Editing a nanobody against pyrophosphatase

Target, pyrophosphatase: MTLNEMAEQIEAVANRYAQEINITRDDDWYVFKLQEELGELTQKFLMMSNRARQKGFSPEEIRRQFEDEVADTFSLVVLLARHFKVDLETAVDRKWFKYLKE

Starting nanobody, numbered sequentially like the target: QVQLQESGGGLEQAGDSLRLSCAASGLTFSIFGFGWFRQAPGKEREFVAYISPNGGSTYYTNSVKGRFTISRDNAKNTVYLQMNSLKPEDTAVYYCARKLLFGAPYKESDYDYWGQGTQVTVSS

Modelled complex:
């Protein structure tokens, strides 16, 4: 699956949810939601490294919750990029992949 | 209009089993995860169990692991909580709730719609 194909499916899920729960995804929503999800990711990292309450979950369950937060964070970056018309492949190629050259 | 209606609560003896149901309407049931929470007298509401939209992921609070099973029937728009080996500590009002797309299964703030609750009372 290409990045563009994944982005289309992520948008389809997000759009269906937004319609169902009757929310508007304006410019602010993407930025604030990403900040919120980074907080969630940090929480799971602290739990996984035994620096926060385990809440009765096993290490395996905490690890899965951490993976889910990574997926949430990634999906929000993809949604934000799509909303602001950022071509992620082009931007990453320009900013990061030049360092692969000798 | 989204509605969540719990049923199946009652008075049970320790060691008995009970099955709670949560009938959902006014929504596209299959795209949402659901959770059960409970609130004992004088205590804060606590997470009990979560089930993902396709049923492939479940989470339980530690005190119910091995005793409670969350399940769903997407054809009936219903979530279930099978409660086996009941203990007096399980006495509470049990709520079902609809999980939002993002966030954690145990956080109340990540659920946007809640049922009215059903009382479960377990005597020793």
């Amino acid at each position: 699956m290409t990045l563009n194909e994944m982005a289309e499916q992520i948008e389809a899920v997000a759009n269906r949810y937004a319609q169902e729960i009757n929310i508007t995804r304006d410019d602010d929503w993407y930025v604030f939601k990403l900040q919120e999800e980074l907080g969630e990711l940090t929480q799971k990292f602290l739990m996984m490294s035994n620096r926060a309450r385990q809440k009765g979950f096993s290490p395996e369950e905490i690890r899965r919750q951490f993976e889910d937060e990574v997926a949430d964070t990634f999906s929000l970056v993809v949604l934000l990029a799509r909303h602001f018309k950022v071509d992620l492949e082009t931007a990453v190629d320009r900013k990061w992949f030049k360092y692969l050259k000798e | 209009q989204v509605q969540l209606q719990e049923s199946g609560g009652g008075l049970e003896q320790a060691g008995d089993s009970l099955r709670l149901s949560c009938a959902a309407s006014g929504l596209t049931f299959s795209i949402f995860g659901f959770g059960w929470f409970r609130q004992a007298p004088g205590k804060e509401r606590e997470f009990v169990a979560y089930i993902s939209p396709n049923g492939g992921s479940t989470y339980y609070t530690n005190s119910v692991k091995g005793r409670f099973t969350i399940s769903r029937d997407n054809a009936k728009n219903t979530v279930y909580l099978q409660m086996n080996s009941l203990k007096p500590e399980d006495t509470a009002v049990y709520y079902c709730a609809r999980k939002l797309l993002f966030g954690a299964p145990y956080k109340e703030s990540d659920y946007d719609y809640w049922g009215q609750g059903t009382q479960v009372t377990v005597s020793s």

All structures and binding effects here are computational predictions, with no experimental measurement behind them.

If the binder is edited from Gly103 to Asn, it is predicted to bind much less strongly. This CDR3 glycine only grazes the target's Glu37, Glu69 and Asp72, and with Asn the model finds no dependable binding position. The loop probably has little room for a side chain among these acids, or needs a backbone shape that glycine adopts most easily. The starting design remains the running best.

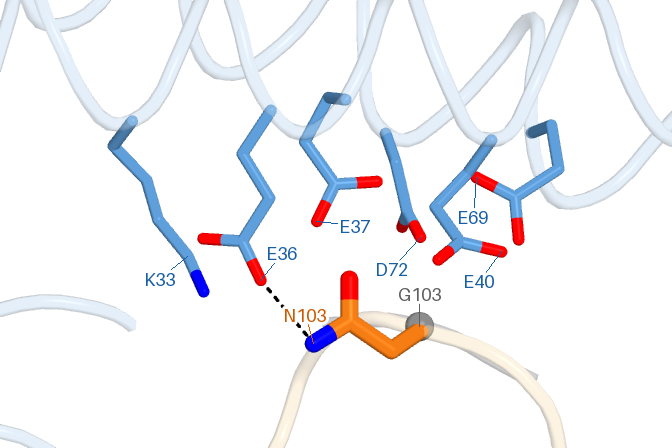
Gly103 to Asn near target Glu37, Glu69 and Asp72, with the old side chain gray, the new one orange and target residues blue, as in all close-ups. The close-ups each come from a single predicted structure, whose polar contacts are dashed; some don't hold up in repeat predictions, and the text doesn't count them.

The Tyr106 to Asp variant is set against the running best, and its predicted binding is superior. In CDR3, the tyrosine hydrogen-bonds to target Lys44 and lies against Lys44, Lys55 and Phe57. Asp forms salt bridges with those lysines and keeps the contact with Phe57, while binder Pro105 comes to rest on target Gln65. A negative charge appears to suit this positive patch better than an aromatic ring does. Asp106 is carried forward.

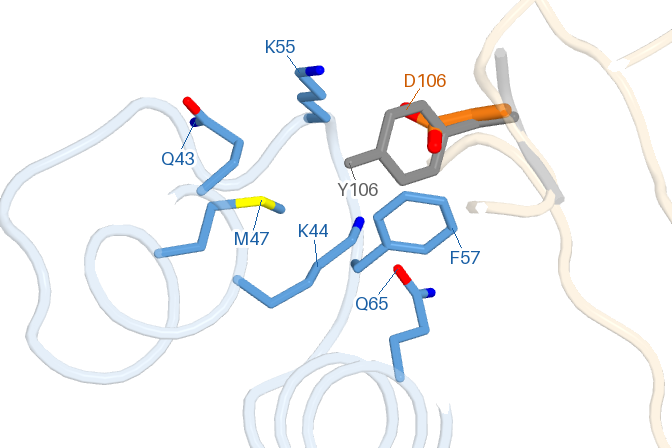
Tyr106 to Asp, with target Lys44, Lys55 and Phe57.

The computed change in binding for Leu101 to Arg is a large decrease. The CDR3 leucine nestles against Val13 and Tyr17 on a target helix, whereas the Arg variant has no reliable placement. A long, charged side chain is likely a poor match for this hydrophobic surface, and the edit is dropped.

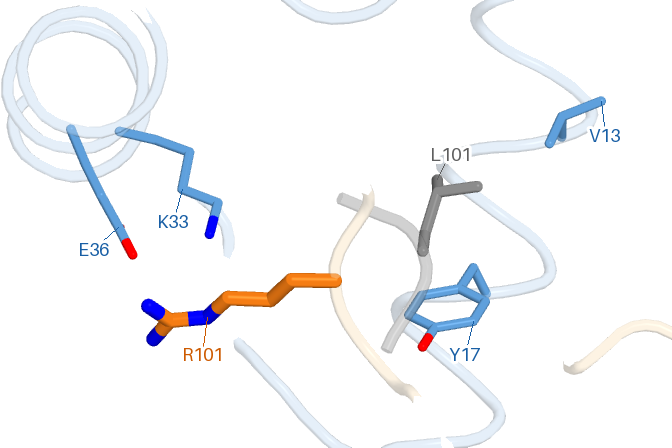
Leu101 to Arg, laid onto the earlier design's pose, with target Val13, Tyr17, Lys33 and Glu36.

Under Gly103 to Ser, the interface is expected to become much weaker. In the running best, the glycine's backbone hydrogen-bonds to target Asp72; with Ser, the complex cannot be modelled with confidence. Even a small side chain fares as Asn did, which suggests that this stretch of CDR3 needs to bring bare backbone up to the target. Gly103 stays.

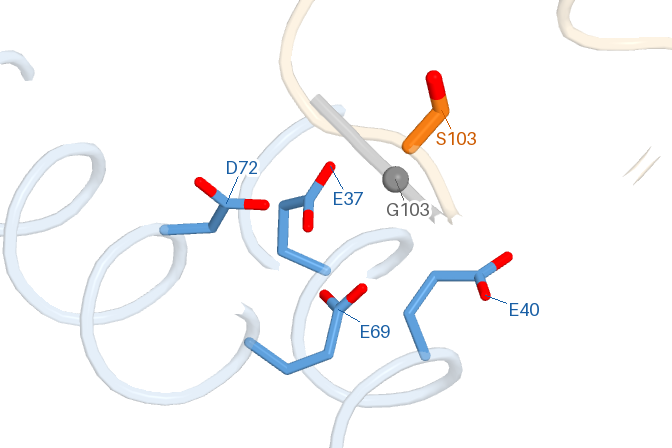
Gly103 to Ser, with target Glu37, Glu40, Glu69 and Asp72.

With Ile31 changed to Leu, the binder is predicted to bind about as strongly as before. Either side chain at this CDR1 position leans on the target's Arg16 and Glu20. The two are equal in size and similarly nonpolar, and the site seems indifferent to where the chain branches. The running best keeps Ile31.

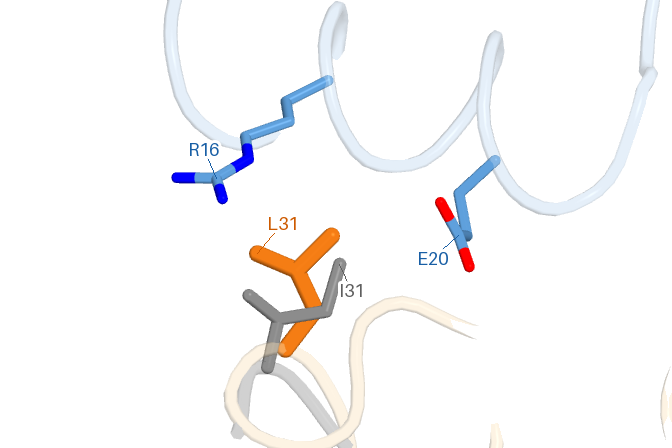
Ile31 to Leu, with target Arg16 and Glu20.

Compared with the running best, the Phe32 to Leu variant is inferior in modelled binding. The CDR1 phenylalanine spans target Tyr17, Glu20 and Ile21, while Leu reaches only Tyr17. Binder Phe102 gains a contact with Tyr17, but binder Thr28 loses its hydrogen bonding to Glu20. The broad ring probably both covers this helix face and holds CDR1 in place against it. Phe32 is retained.

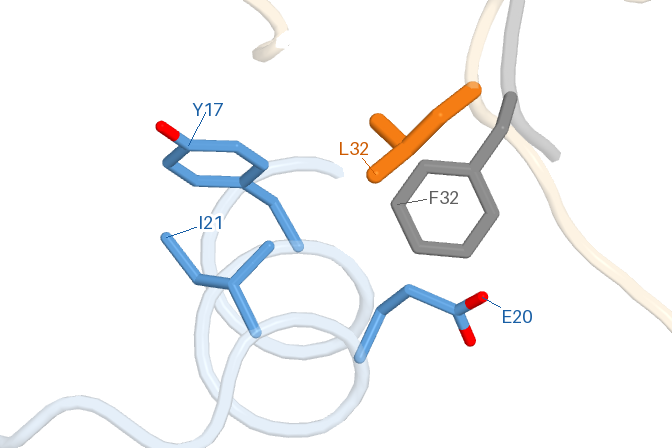
Phe32 to Leu, with target Tyr17, Glu20 and Ile21.

For Asp112 to Tyr, the predicted change in binding is a decrease. The CDR3 aspartate only brushes target Ile21, and Tyr settles against it. Binder Arg98 also gains a salt bridge to target Glu20, and binder Tyr113 a hydrogen bond to that residue's backbone. In exchange, the binder loses the backbone hydrogen bond from Thr28 to target Glu20, the contact of Phe32 with target Ile21, and the salt bridge from Asp106 to target Lys44. The bulky ring may shift the binder enough to cost more than it adds, and it is not kept.

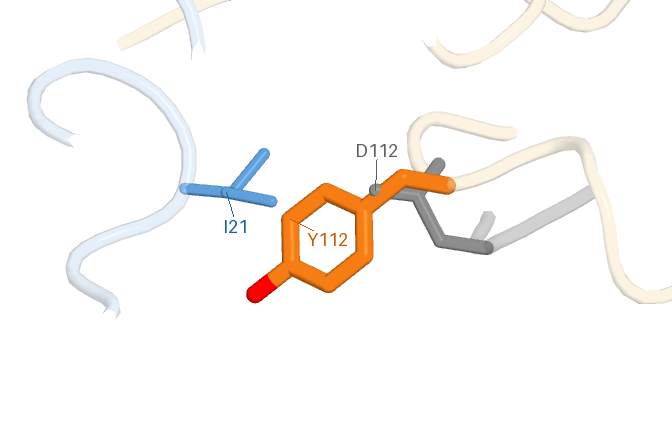
Asp112 to Tyr, with target Ile21.

Under Tyr59 to Leu together with Leu101 to Glu, the modelled interface becomes weaker. In CDR2, Tyr59 lies across target Phe57, Glu61 and Gln65, and Leu falls short of Gln65. Glu101 still touches target Tyr17 but gives up Val13. Binder Phe102 also parts from target Trp29, and binder Pro105 from Gln65. Each edit reduces the surface covered at its own site, so the loss cannot be assigned to either alone. Neither is carried forward.

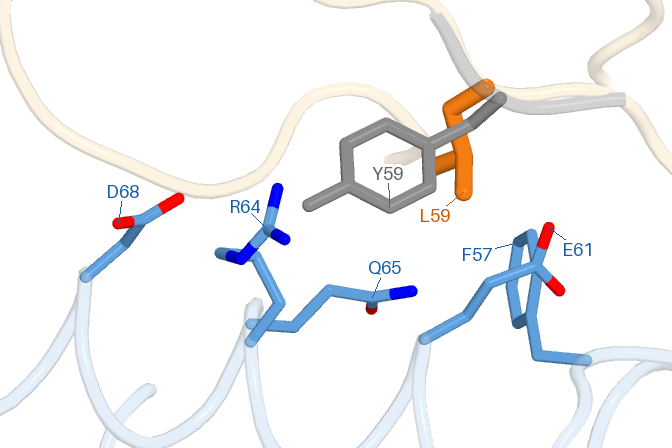
Tyr59 to Leu, with target Phe57, Glu61 and Gln65.

If the binder takes both Gly33 to Ala and Leu100 to Ser, it is predicted to bind more strongly. Its position 33, in CDR1, makes no lasting contact with the target as either residue. In CDR3, Leu100 rests on target Ile21, while Ser only skims Tyr17. These contacts do not explain the gain. Ala might stiffen CDR1, or the smaller Ser might let CDR3 settle, but the two effects are not separated. Both edits join the running best.

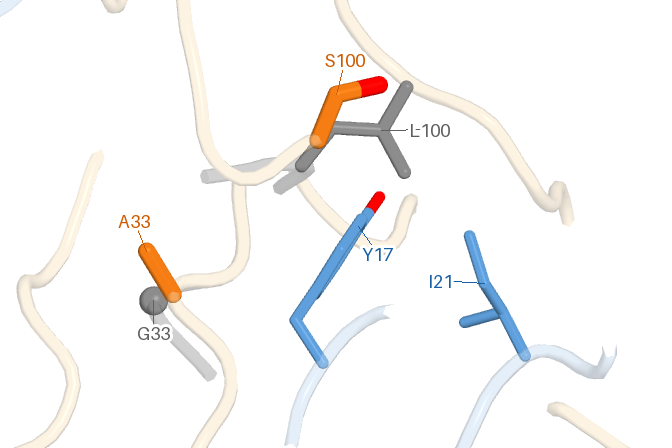
Leu100 to Ser and Gly33 to Ala, with target Tyr17 and Ile21.

Set against the running best, the Pro105 to Leu variant has inferior predicted binding. The CDR3 proline sits on target Gln65, and Leu extends to Phe57 as well. Binder Arg98 pairs with target Glu20 and binder Tyr113 meets target Ile21, but binder Ile31 leaves Glu20 and binder Phe102 leaves target Trp29. Proline's ring restricts the backbone, and a well-defined loop may be worth more here than added reach. Pro105 stays.

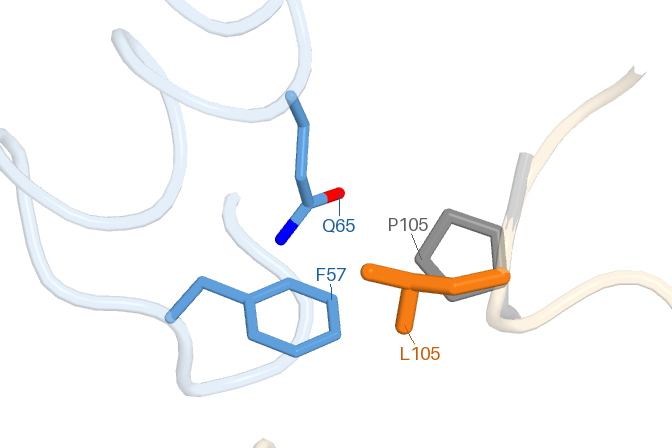
Pro105 to Leu, with target Phe57 and Gln65.

The computed effect of Leu101 to Asp is a large decrease in binding. The leucine now contacts target Val13, Ala14 and Tyr17, and its backbone hydrogen-bonds to Tyr17. With Asp, no trustworthy arrangement of the complex emerges. A short carboxylate probably pays to shed its water while offering little nonpolar surface in return. The longer Glu at least kept hold of Tyr17, though in a different, doubly edited design. Leu101 is retained.

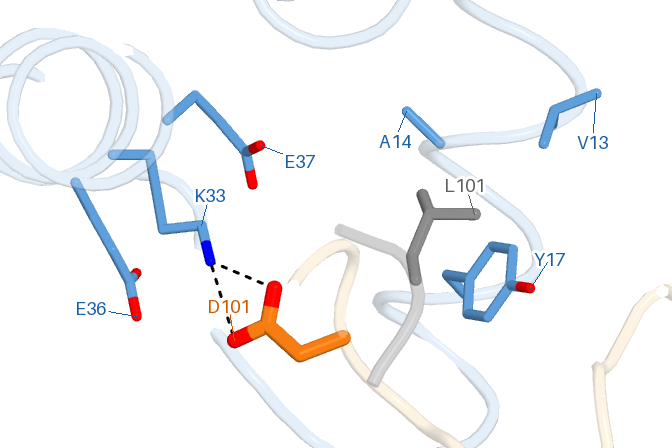
Leu101 to Asp, with target Val13, Ala14, Tyr17 and Lys33.

Under Leu101 to Ser combined with Asp106 to Tyr, the interface is predicted to become much weaker. The pair removes the leucine from target Val13, Ala14 and Tyr17, and the charge that pairs with target Lys44 and Lys55. The model can no longer place the binder with any certainty. Tyr106 allowed a defined complex in the starting design, which casts suspicion on Ser101, but the edits may compound each other. Both are discarded.

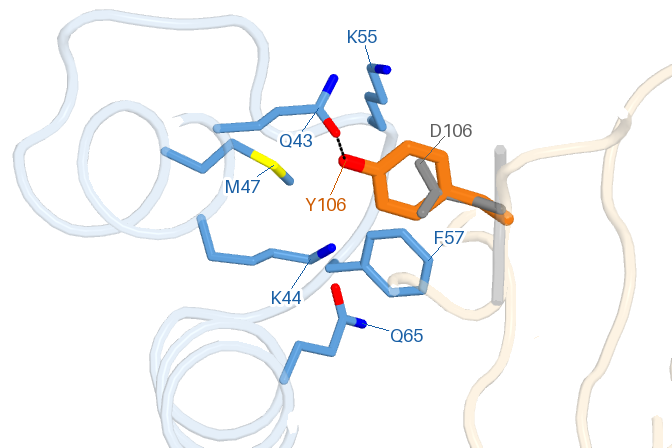
Asp106 to Tyr, with target Lys44, Lys55 and Phe57.

Given Leu101 to Ser and Asp112 to Glu, the binder is expected to bind far less strongly. In the running best, Asp112 hydrogen-bonds to target Tyr17, the same residue that Leu101 lies against. Again the variant finds no convincing position on the target. Ser101 is common to this variant and the previous one, and is the more drastic chemical change, so it is the likelier cause, although it is not tested alone. The running best is unchanged.

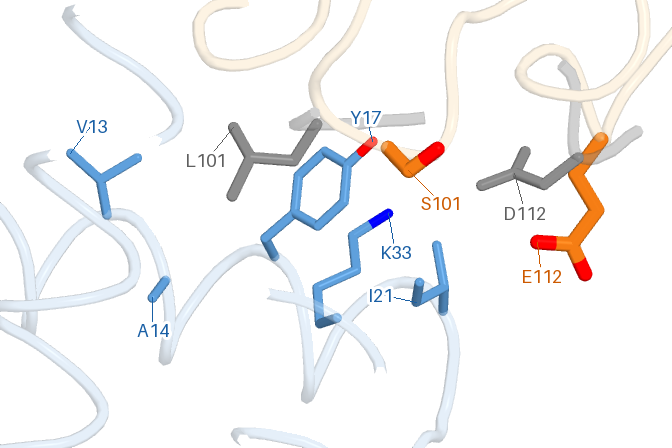
Leu101 to Ser and Asp112 to Glu, with target Val13, Ala14, Tyr17 and Ile21.

The Tyr59 to Pro variant is computed to be inferior to the running best in binding. Where the tyrosine covers target Phe57, Glu61 and Gln65, Pro touches only Phe57. Across the interface, binder Arg98 gains a salt bridge to target Glu20, while binder Thr28 loses a hydrogen bond to it and binder Ile31 draws away from it. Like Leu, proline seems too short to replace the aromatic side chain, and it may also distort the local backbone. Tyr59 stays.

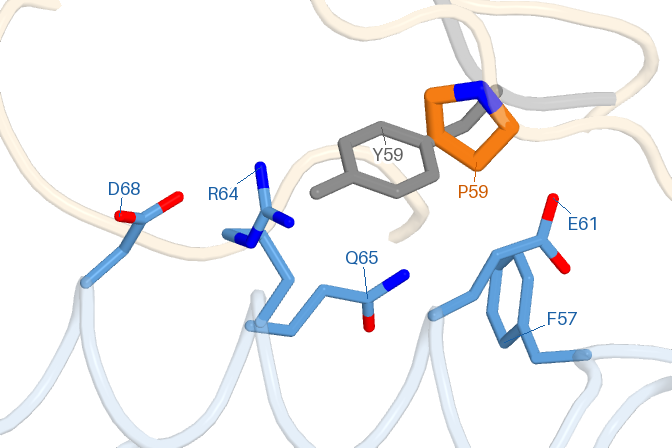
Tyr59 to Pro, with target Phe57, Glu61 and Gln65.

The predicted change in binding for Arg98 to Leu is an increase. At the base of CDR3, either residue makes only glancing contact with target Ile21, so the difference shows in the neighbours. The backbones of binder Lys99 and Ser100 now hydrogen-bond to target Tyr17, and binder Asp112 closes against Ile21. Removing the long, charged side chain may let the loop sit nearer this helix. Leu98 is carried forward.

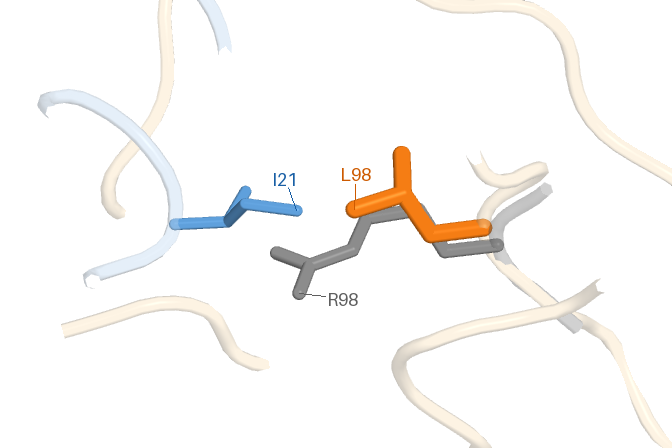
Arg98 to Leu, with target Ile21.

Under Tyr113 to Leu, the modelled interface becomes neither clearly stronger nor weaker. This tyrosine at the end of CDR3 rests on target Ile21 and hydrogen-bonds to its backbone, whereas Leu has no persistent contact. Binder Leu98 moves onto Ile21, perhaps making up for it. Binder Phe47 also loses touch with target Phe57, and binder Leu101 loses its backbone hydrogen bond to target Tyr17, at no evident net cost. The running best keeps Tyr113.

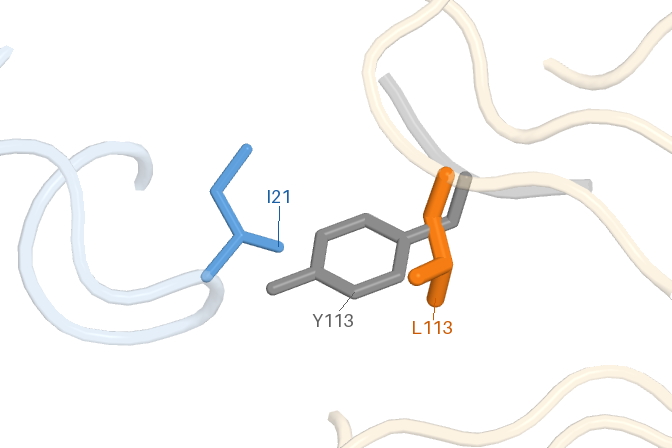
Tyr113 to Leu, with target Ile21.

If Leu101 is edited to Asn, the binder is predicted to bind much less strongly. Asn abandons target Val13, Ala14 and Tyr17 and hydrogen-bonds to target Lys33 instead. Binder Lys107 gains a salt bridge to target Glu36, but binder Phe102 loses its contacts with target Trp29, Lys33 and Glu37. Asn is close to Leu in size and uncharged, so hydrophobic character is probably what matters, both for this site and for seating the adjacent phenylalanine. The edit is dropped.

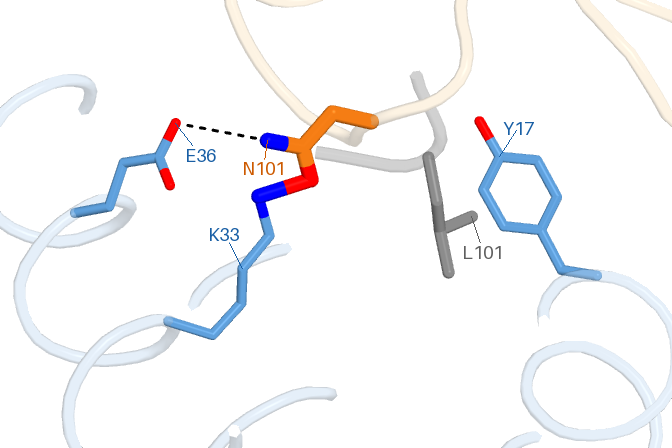
Leu101 to Asn, the old binder laid onto the new pose, with target Tyr17, Lys33 and Glu36.

Against the running best, the Leu27 to His variant shows inferior predicted binding. The CDR1 leucine is only in faint contact with target Glu20, and His makes no consistent contact. Yet the backbone hydrogen bonds from binder Thr28 to Glu20, and from binder Lys99 and Ser100 to target Tyr17, all disappear. Leucine may support the shape of the loops from behind the interface. Leu27 stays.

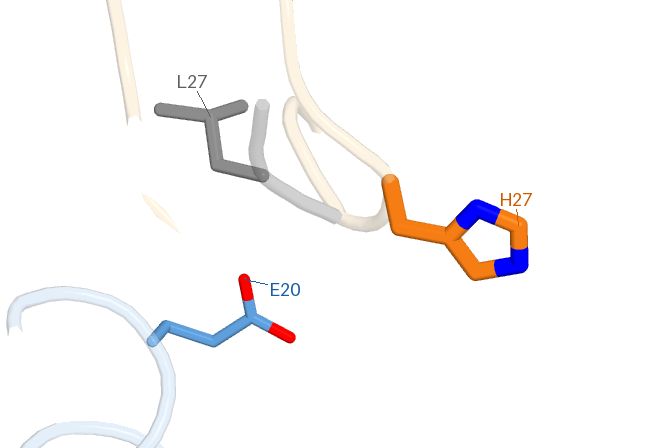
Leu27 to His, with target Glu20.

The best design overall carries Gly33 to Ala, Arg98 to Leu, Leu100 to Ser and Tyr106 to Asp. It is predicted to bind far better than the starting design, and its interface is modelled with confidence.

Final sequence: QVQLQESGGGLEQAGDSLRLSCAASGLTFSIFAFGWFRQAPGKEREFVAYISPNGGSTYYTNSVKGRFTISRDNAKNTVYLQMNSLKPEDTAVYYCALKSLFGAPDKESDYDYWGQGTQVTVSS

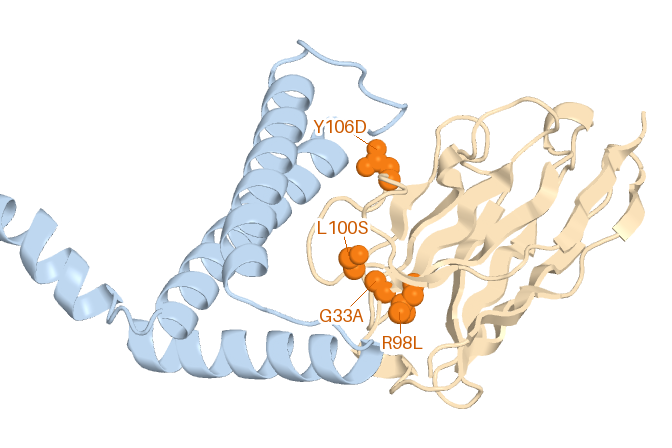
The whole final complex, with the target pale blue, the binder pale orange and side chains that differ from the start as orange spheres.

On this target, the predictions favor a CDR3 that presents a hydrophobic pair followed by a tight backbone segment. Binder Leu101 covers target Val13, Ala14 and Tyr17, and binder Phe102 lies among target Trp29, Lys33, Glu37, Asp72 and Leu76, though no substitute for Phe102 was tried. The backbones of binder Gly103 and Ala104 hydrogen-bond to the target's acidic cluster of Glu37, Glu40, Glu69 and Asp72. Pro is preferred to Leu at binder position 105, and Asp to Tyr at 106, facing target Lys44 and Lys55.

On either side, the predictions favor aromatic side chains: binder Phe32 across target Tyr17, Glu20 and Ile21, and binder Tyr59 across target Phe57, Glu61 and Gln65. They also favor Leu at binder positions 27 and 98, apparently for indirect support, and Ala33 with Ser100 as a pair. Binder positions 31 and 113 tolerate Leu. The changes to avoid, by these predictions, are polar or charged residues at binder position 101, a side chain at 103, smaller replacements at 32 or 59, and a bulky ring at 112, where added local contact comes with losses elsewhere.